The target is a viral A-type inclusion protein from Sphingobacteriaceae, or possibly one domain of it.

Target sequence: MKKSILFLFVPFLIQSCSSSGSYKDVMDEVLKIHDKVMMDSELAIRNRMKLDTLSSNLGSLAKIKPNLDTMQASKKIQQLKAELDQADSKMNAWMKGFEVEPGKKSNDEAVAYYKEEEKKIKALDNLFQKVIKQSDDFLAEVKK

Starting binder sequence: LTPAQLRELLRRRAKSLGFRLMINKVLKGAVTPEEGLAAFENFMANLPDSIDERKSILKRYEALVAKYGAEKQALKQ

The two are predicted to dock like this:
Amino acid sequence: MKKSILFLFVPFLIQSCSSSGSYKDVMDEVLKIHDKVMMDSELAIRNRMKLDTLSSNLGSLAKIKPNLDTMQASKKIQQLKAELDQADSKMNAWMKGFEVEPGKKSNDEAVAYYKEEEKKIKALDNLFQKVIKQSDDFLAEVKK
Amino acid sequence: LTPAQLRELLRRRAKSLGFRLMINKVLKGAVTPEEGLAAFENFMANLPDSIDERKSILKRYEALVAKYGAEKQALKQ
């Protein structure tokens, strides 16, 4: 049943007025930042997977690294996983609430809306960068 | 990666591409926002479990997203 599920891109020529509307320029910037956030979210998901694997292997690792505090490491793993999951949850909430068209908003109202969404997505990008760095640093420290 | 981990990664990539394709369709006027969201949710709910099928879907969707970006850039020139 493969053919009926996909809406293929229709070569519908859009008479885009992207050069005429200032809200469209702000919206384009929002979407560019969102694309970056989705790429960063993949890095975050990979680190979550590494933390899952590390959690499963702590007992075996302690035999090789007798100075490893497995209780402390387990707590840190759970903290980092919770932070990574929170970032993912906030990204999903943003996507669900994002208004793809301005609807009945005037251009000025649409500019204000998309500027506010730009602030939100930039903050989300910063959150992903932070949690990726924190998880990278912890994973590197355990390997020492 | 385990097969389960790879399926989850591919599912998340499908979410990213599906969201972008939905936005592109709405901006082109091909669907309403409500139709686009419903189609996106249906796509995610019916994503095959097979790794090979997920990879095939992603390859097609990546091409569609890239094609839209090139068309938009050409119109700005």

Every structure and outcome described here comes from computation, with no affinity measured in the lab.

The first variant carries L37R, on the binder's second helix, where the leucine has no steady contact with the target. Predicted binding is far stronger, and this variant becomes the parent, the design on which further mutations are made. R37 hydrogen bonds to the backbone of target M95 and F98 and rests against K96. Arginine probably suits this spot because it can reach the end of a target helix, where backbone carbonyls often lack hydrogen-bond partners.

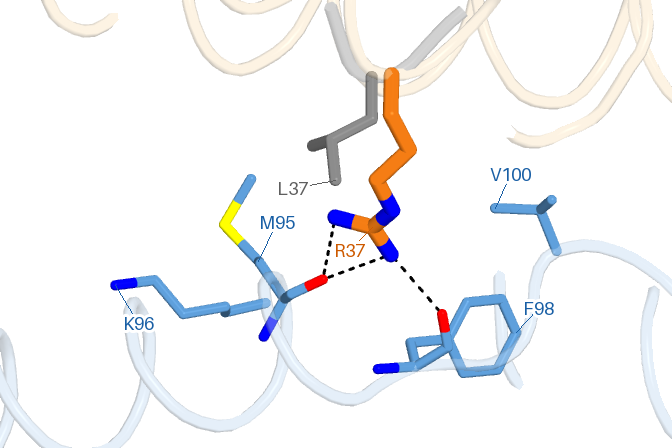
L37R beside target M95, K96 and F98, with the old side chain in gray, the new one in orange and target residues in blue. Each close-up shows one of several predicted models, with close polar atoms joined by dashes; the text follows the consensus of the predictions, so the two can differ.

I23A shortens a side chain on the binder's first helix that touches target L31, F98 and V100. Predicted binding is essentially unchanged, and the parent stays. A23 retains only L31. Elsewhere, binder L9 gains target R46 and M49, while binder P33 loses V100. Either the isoleucine's extra packing contributes little, or the new contacts make up for it.

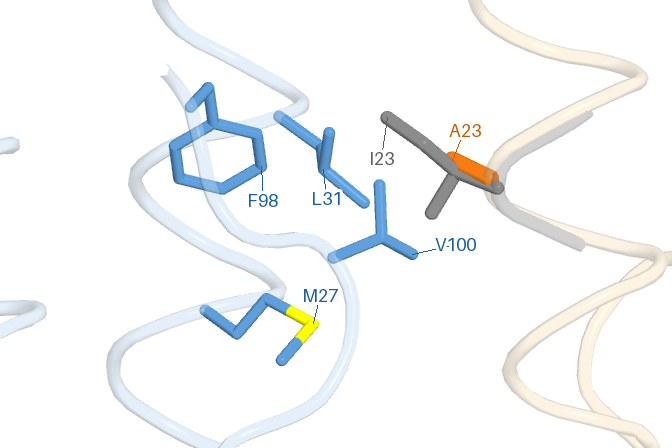
I23A with target L31, F98 and V100.

E8R and R20I are made together. Binder E8 lies against target M49, while binder R20 touches L31 and forms a salt bridge with D35. The pair makes predicted binding far weaker, and the binder can no longer be placed reliably. One mutation reverses a charge and the other removes a salt-bridge partner, so either could be responsible.

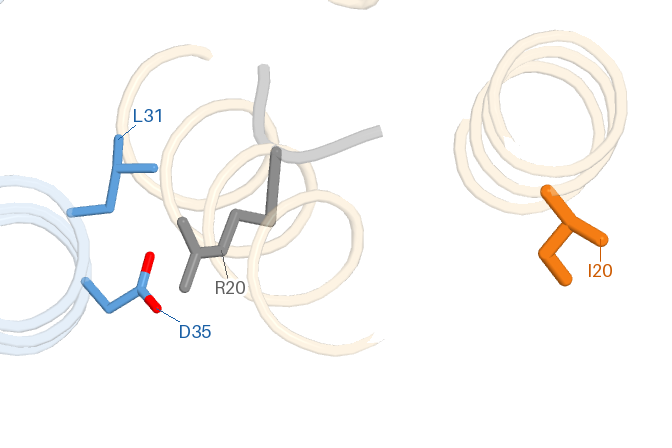
R20I near target L31 and D35, with the variant laid onto the parent's pose.

V26R and L27Y enlarge neighboring residues on the first helix. In the parent, V26 contacts target V100 and E101, and L27 contacts target M27. Predicted binding is much weaker, with no trustworthy model of the complex. An arginine near E101 looks attractive by charge, but the larger, more polar side chains may fit poorly against valine and methionine. Their separate effects are unknown.

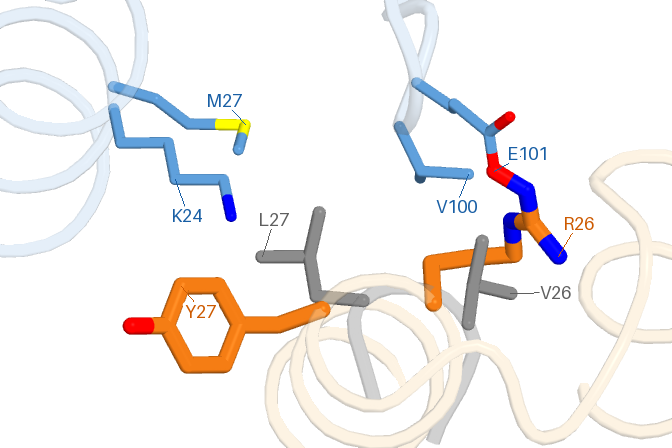
V26R and L27Y with target M27, V100 and E101.

V26H changes only the binder valine that sits against target V100 and E101. The result is far weaker predicted binding. H26 keeps both contacts, reaches target M27, and hydrogen bonds to Y23, E101 and the backbone of V100, while binder K15 loses its hydrogen bond to target N92. The contacts alone do not explain so large a drop. Burying a polar ring may cost more than its new bonds repay, so a longer contact list need not mean a better design.

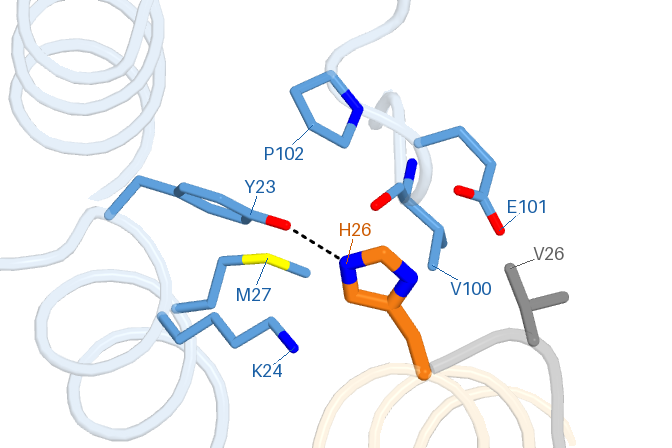
V26H among target Y23, M27, V100 and E101.

The next variant combines R12V and F19L. Binder R12 touches target I45 and pairs with D88, and binder F19 nestles among H34, W94, M95 and F98. Binding is predicted to be far weaker. V12 keeps only I45, L19 touches M38 and M95, and the binder shifts, losing packing at its own K15, R20 and M22. Leucine plausibly cannot fill the largely aromatic pocket as phenylalanine does, although the effect of R12V cannot be separated out.

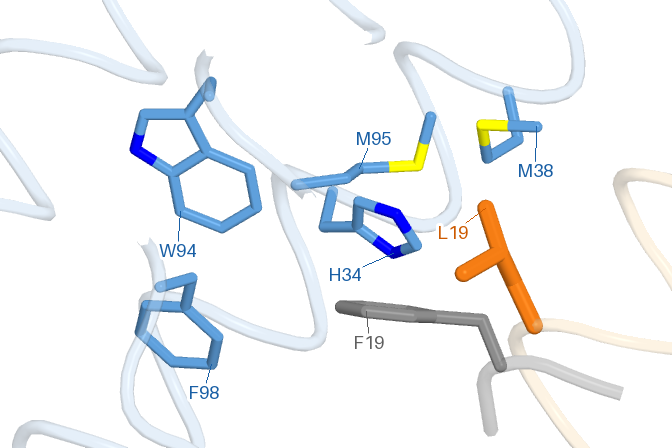
F19L with target H34, M38, W94, M95 and F98.

K15L and S16F put hydrophobic residues in the middle of the first helix. Both original residues touch target M38, and the lysine also lies along M95 and hydrogen bonds to N92. Predicted binding is weaker. L15 preserves the packing but not the hydrogen bond, F16 meets target D35 as well as M38, and the binder moves. The lost bond, or a bulky ring pressed against an aspartate, could account for the decline.

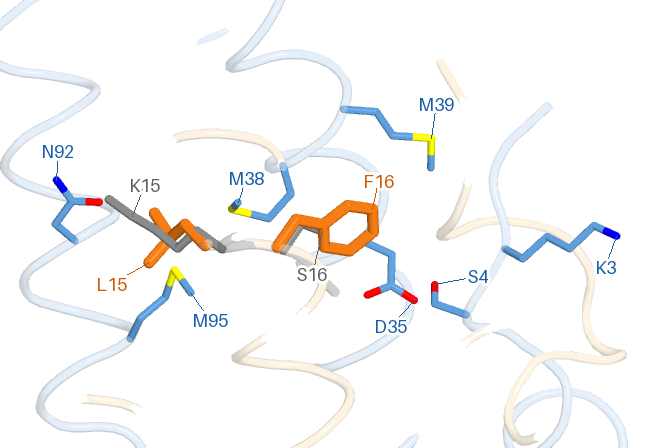
K15L and S16F near target D35, M38, N92 and M95.

R20V replaces, on its own, the binder arginine that rests on target L31 and pairs with D35. Predicted binding becomes far weaker, and no dependable bound arrangement emerges. This single mutation shows that position 20 matters. The likely reason is that valine has neither the reach nor the charge to engage the aspartate.

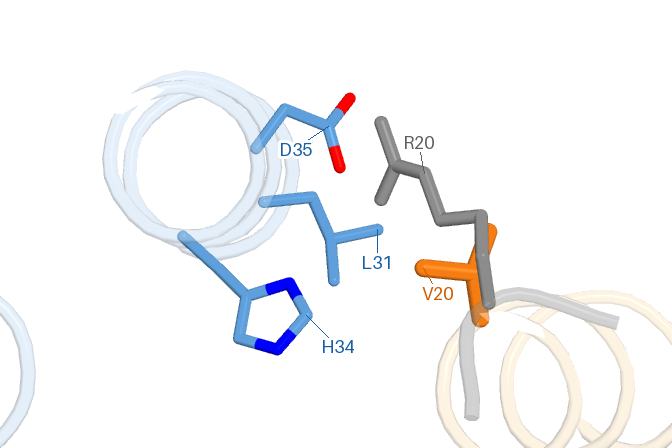
R20V beside target L31, H34 and D35.

R20W puts a large aromatic residue at the same position, again replacing the arginine's contacts with target L31 and D35. Here too predicted binding is far weaker, and the binder's placement is uncertain. Size alone apparently cannot stand in for arginine, whose flexible stem can lie on the leucine while its positive tip meets the aspartate.

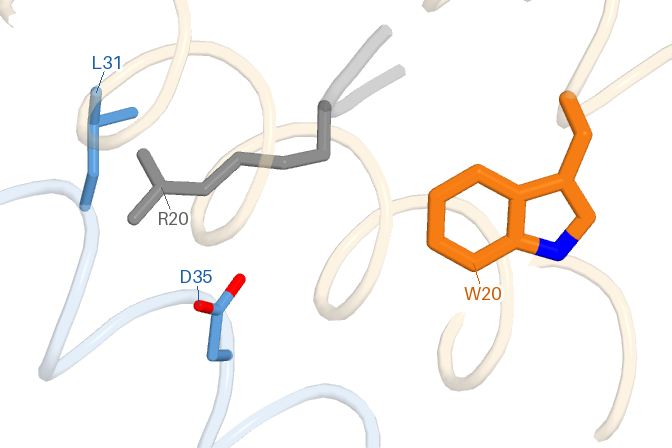
R20W near target L31 and D35, with the variant superimposed on the parent's pose.

R37F exchanges the binder arginine that touches target K96 and bonds to the backbone of M95 and F98. The variant has weaker predicted binding than the parent. F37 settles against target V100, and other packing appears, including binder F40 against target M95. A phenyl ring cannot donate the arginine's hydrogen bonds, and the added packing seems too little to replace them.

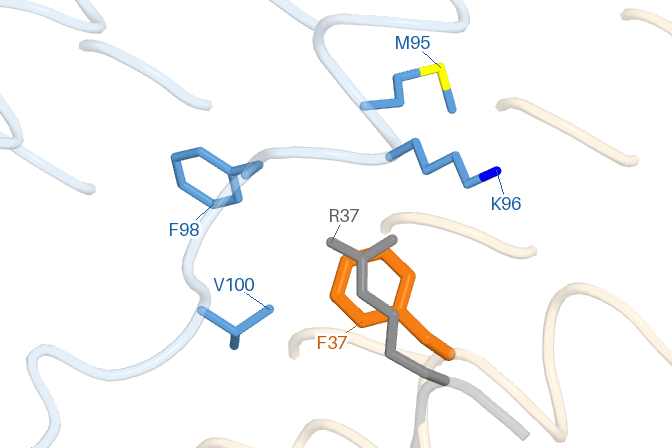
R37F with target M95, K96, F98 and V100.

P33Y and R37I both alter the second helix, where the proline touches target V100 and E101 and the arginine holds the backbone of M95 and F98. Together they give much weaker predicted binding, without a structure reliable enough to read contacts from. Isoleucine cannot make the arginine's bonds, and tyrosine may also crowd the target loop, though neither effect is isolated here.

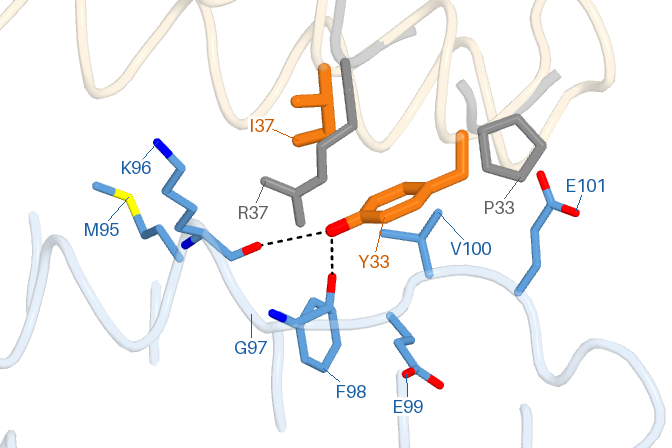
P33Y and R37I along the target segment from M95 to E101.

M22Q swaps a binder methionine that leans on target V100 for a polar residue of similar length. Predicted binding comes out weaker. Q22 has no lasting contact with the target, although binder L27 now reaches V100. Valine's side chain offers an amide nothing to bond with, which suggests that position 22 is better kept nonpolar.

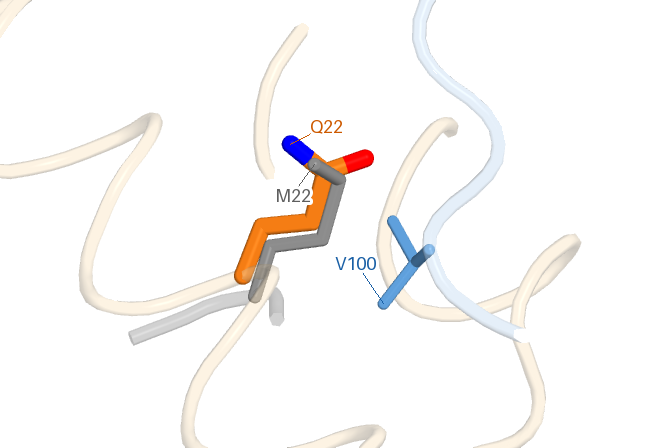
M22Q next to target V100.

L9F and I23L trade one hydrophobic residue for another at each site. Binder L9 touches target E42, and I23 touches L31, F98 and V100. Predicted binding is far weaker. The binder adopts a different pose, with F9 on the patch that I23 occupied and L23 over at target I45. That patch may attract the new ring and favor a competing arrangement, so even mild-looking substitutions can reorganize a modelled interface.

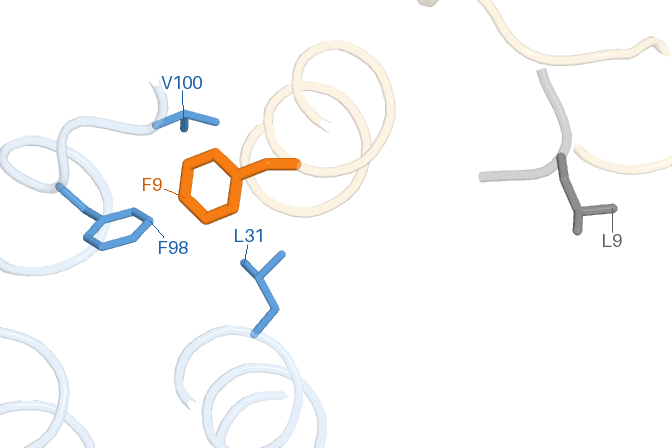
L9F with target L31, F98 and V100, with the parent binder laid onto the new pose.

P33A comes paired with K72Y. The proline contacts target V100 and E101, whereas the lysine, on the binder's third helix, has no steady target contact in this parent. Predicted binding is stronger, and both mutations join L37R in the new parent. A33 keeps E101, Y72 lies against target K24, binder K76 gains a salt bridge to D25, and binder L9 adds R46 and M49. Closer engagement of the third helix may help, as may a smaller residue beside the target loop, but the credit belongs to the pair.

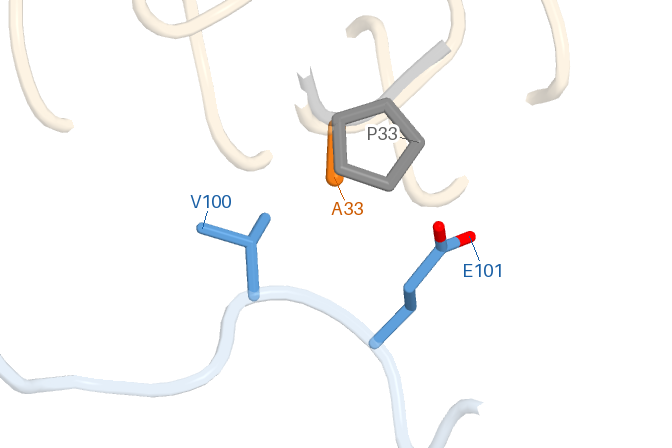
P33A beside target V100 and E101.

R12K and R13G change adjacent binder arginines. R12 touches target I45 and pairs with D88, while R13 pairs with E42 but also sits near the like charge of target R46. Predicted binding turns far weaker, and the model finds no convincing placement. Since lysine keeps the charge, suspicion falls more on glycine, which removes a salt bridge and tends to destabilize helices. The double mutation cannot confirm this.

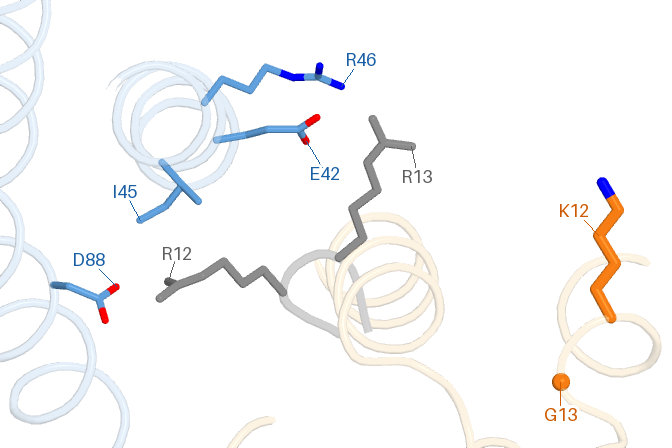
R12K and R13G near target E42, I45, R46 and D88, with the variant laid onto the parent's pose.

R20Y and L27Y introduce tyrosines where the binder's arginine meets target L31 and D35 and its leucine meets M27. Relative to the parent, predicted binding is much weaker. Y20 makes no steady target contact, and Y27 touches K24 instead of M27. Binder F19, M22 and K76 also lose their packing against F98, V100 and K24, respectively. Loss of the D35 salt bridge would fit the other substitutions at position 20, though Y27 may add to the cost.

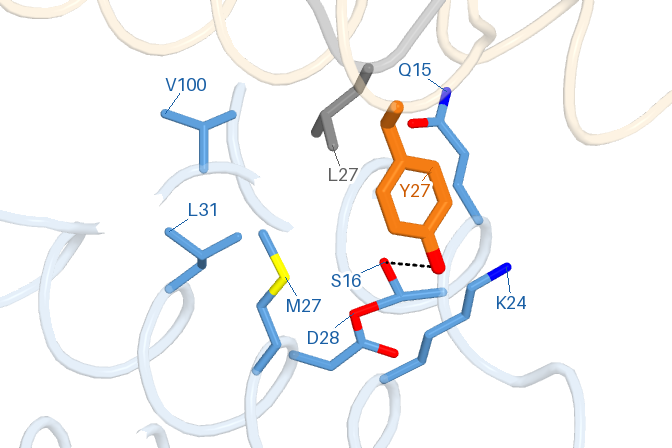
L27Y among target K24, M27, D28 and L31.

Q5E and D52E place glutamates on the first and third helices. Binder Q5 touches target M49, and D52 has no steady partner on the target. Predicted binding stays about the same, so neither is carried forward. E5 still touches M49, and E52 remains out of contact. Both substitutions roughly preserve shape, at the edge of the interface or outside it, which probably explains the tolerance.

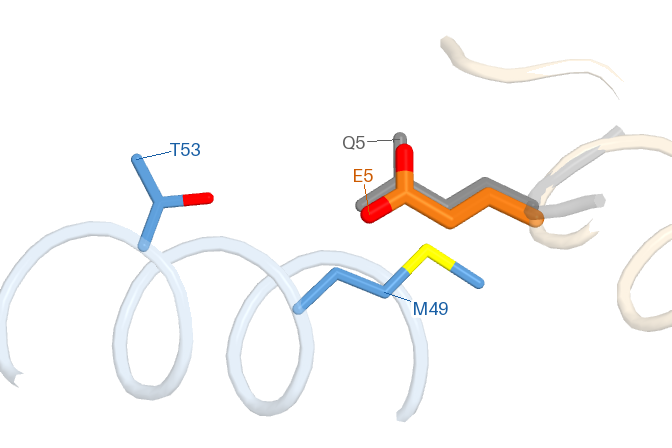
Q5E near target M49 and T53.

L9H and K76Q act on separate parts of the interface. Binder L9 lies against target E42, R46 and M49, while K76 touches K24 and forms salt bridges with D25 and D28. This combination leaves predicted binding weaker. H9 touches only E42 and Q76 only K24, each with a hydrogen bond, and binder R13 loses its salt bridge to E42. The new bonds appear to be a poor exchange for packing and charge pairing, with each mutation's share unresolved.

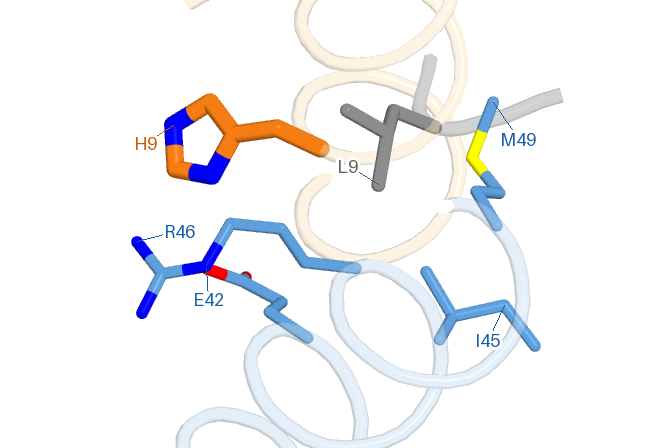
L9H with target E42, I45, R46 and M49.

R12N is combined with I23A. In the parent, R12 touches target I45 and pairs with D88, and I23 contacts L31, F98 and V100. Predicted binding is stronger, and both mutations are kept. N12 stays on I45 and hydrogen bonds to target S41, while A23 touches only L31. Binder E8 gains a salt bridge to target R48, and both E8 and L9 now reach I45. The shorter asparagine may let this end of the helix settle more snugly. I23A alone made little difference, which points toward R12N, but that comparison used an earlier parent.

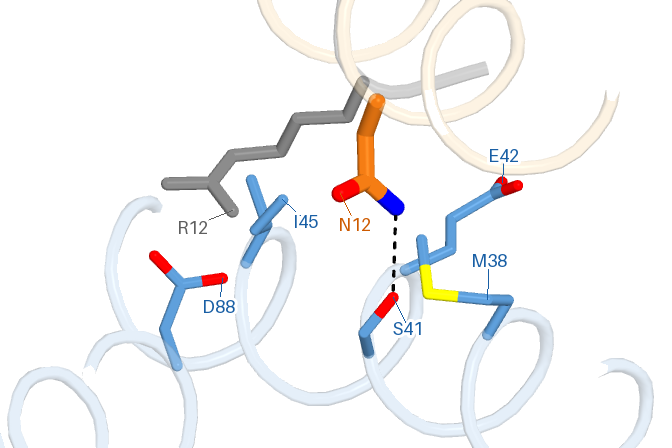
R12N among target S41, E42, I45 and D88.

This last variant is the best overall. It carries R12N, I23A, P33A, L37R and K72Y, its complex is modelled with confidence, and its predicted binding is far stronger than that of the starting design.

Final binder sequence: LTPAQLRELLRNRAKSLGFRLMANKVLKGAVTAEEGRAAFENFMANLPDSIDERKSILKRYEALVAKYGAEYQALKQ

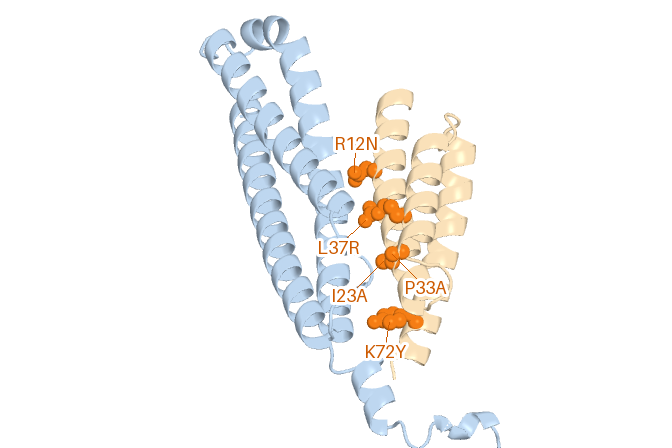
The whole final complex, with the target in pale blue, the binder in pale orange and side chains that differ from the start as orange spheres.

Against this target, the predictions favor a binder whose first helix combines hydrophobic packing with well-placed polar groups. The clearest preferences are for arginine at binder position 20, pairing with target D35, and at position 37 on the second helix, bonding to the backbone of target M95 and F98. Nonpolar side chains such as binder M22 and V26 suit the target loop around V100. Binder F19 in the pocket of target H34, W94, M95 and F98 also appears valuable, as do binder L9, K15, S16 and L27, although that evidence comes only from paired mutations.

Around this core, the best-ranked design has a short polar residue at binder position 12 facing target S41, an acid at position 8 facing R48, and alanine at 33 beside E101. On its third helix, Y72 and Q73 hydrogen bond to target D28, and K76 pairs with D25 and D28. Binder position 23 tolerates alanine, and positions 5 and 52 tolerate glutamate. The predictions argue against uncharged replacements for binder R20, hydrophobic ones for R37, and polar residues at 22 or 26. Less certainly, they disfavor glycine at 13 and bulky rings at 9, 16, 27 or 33.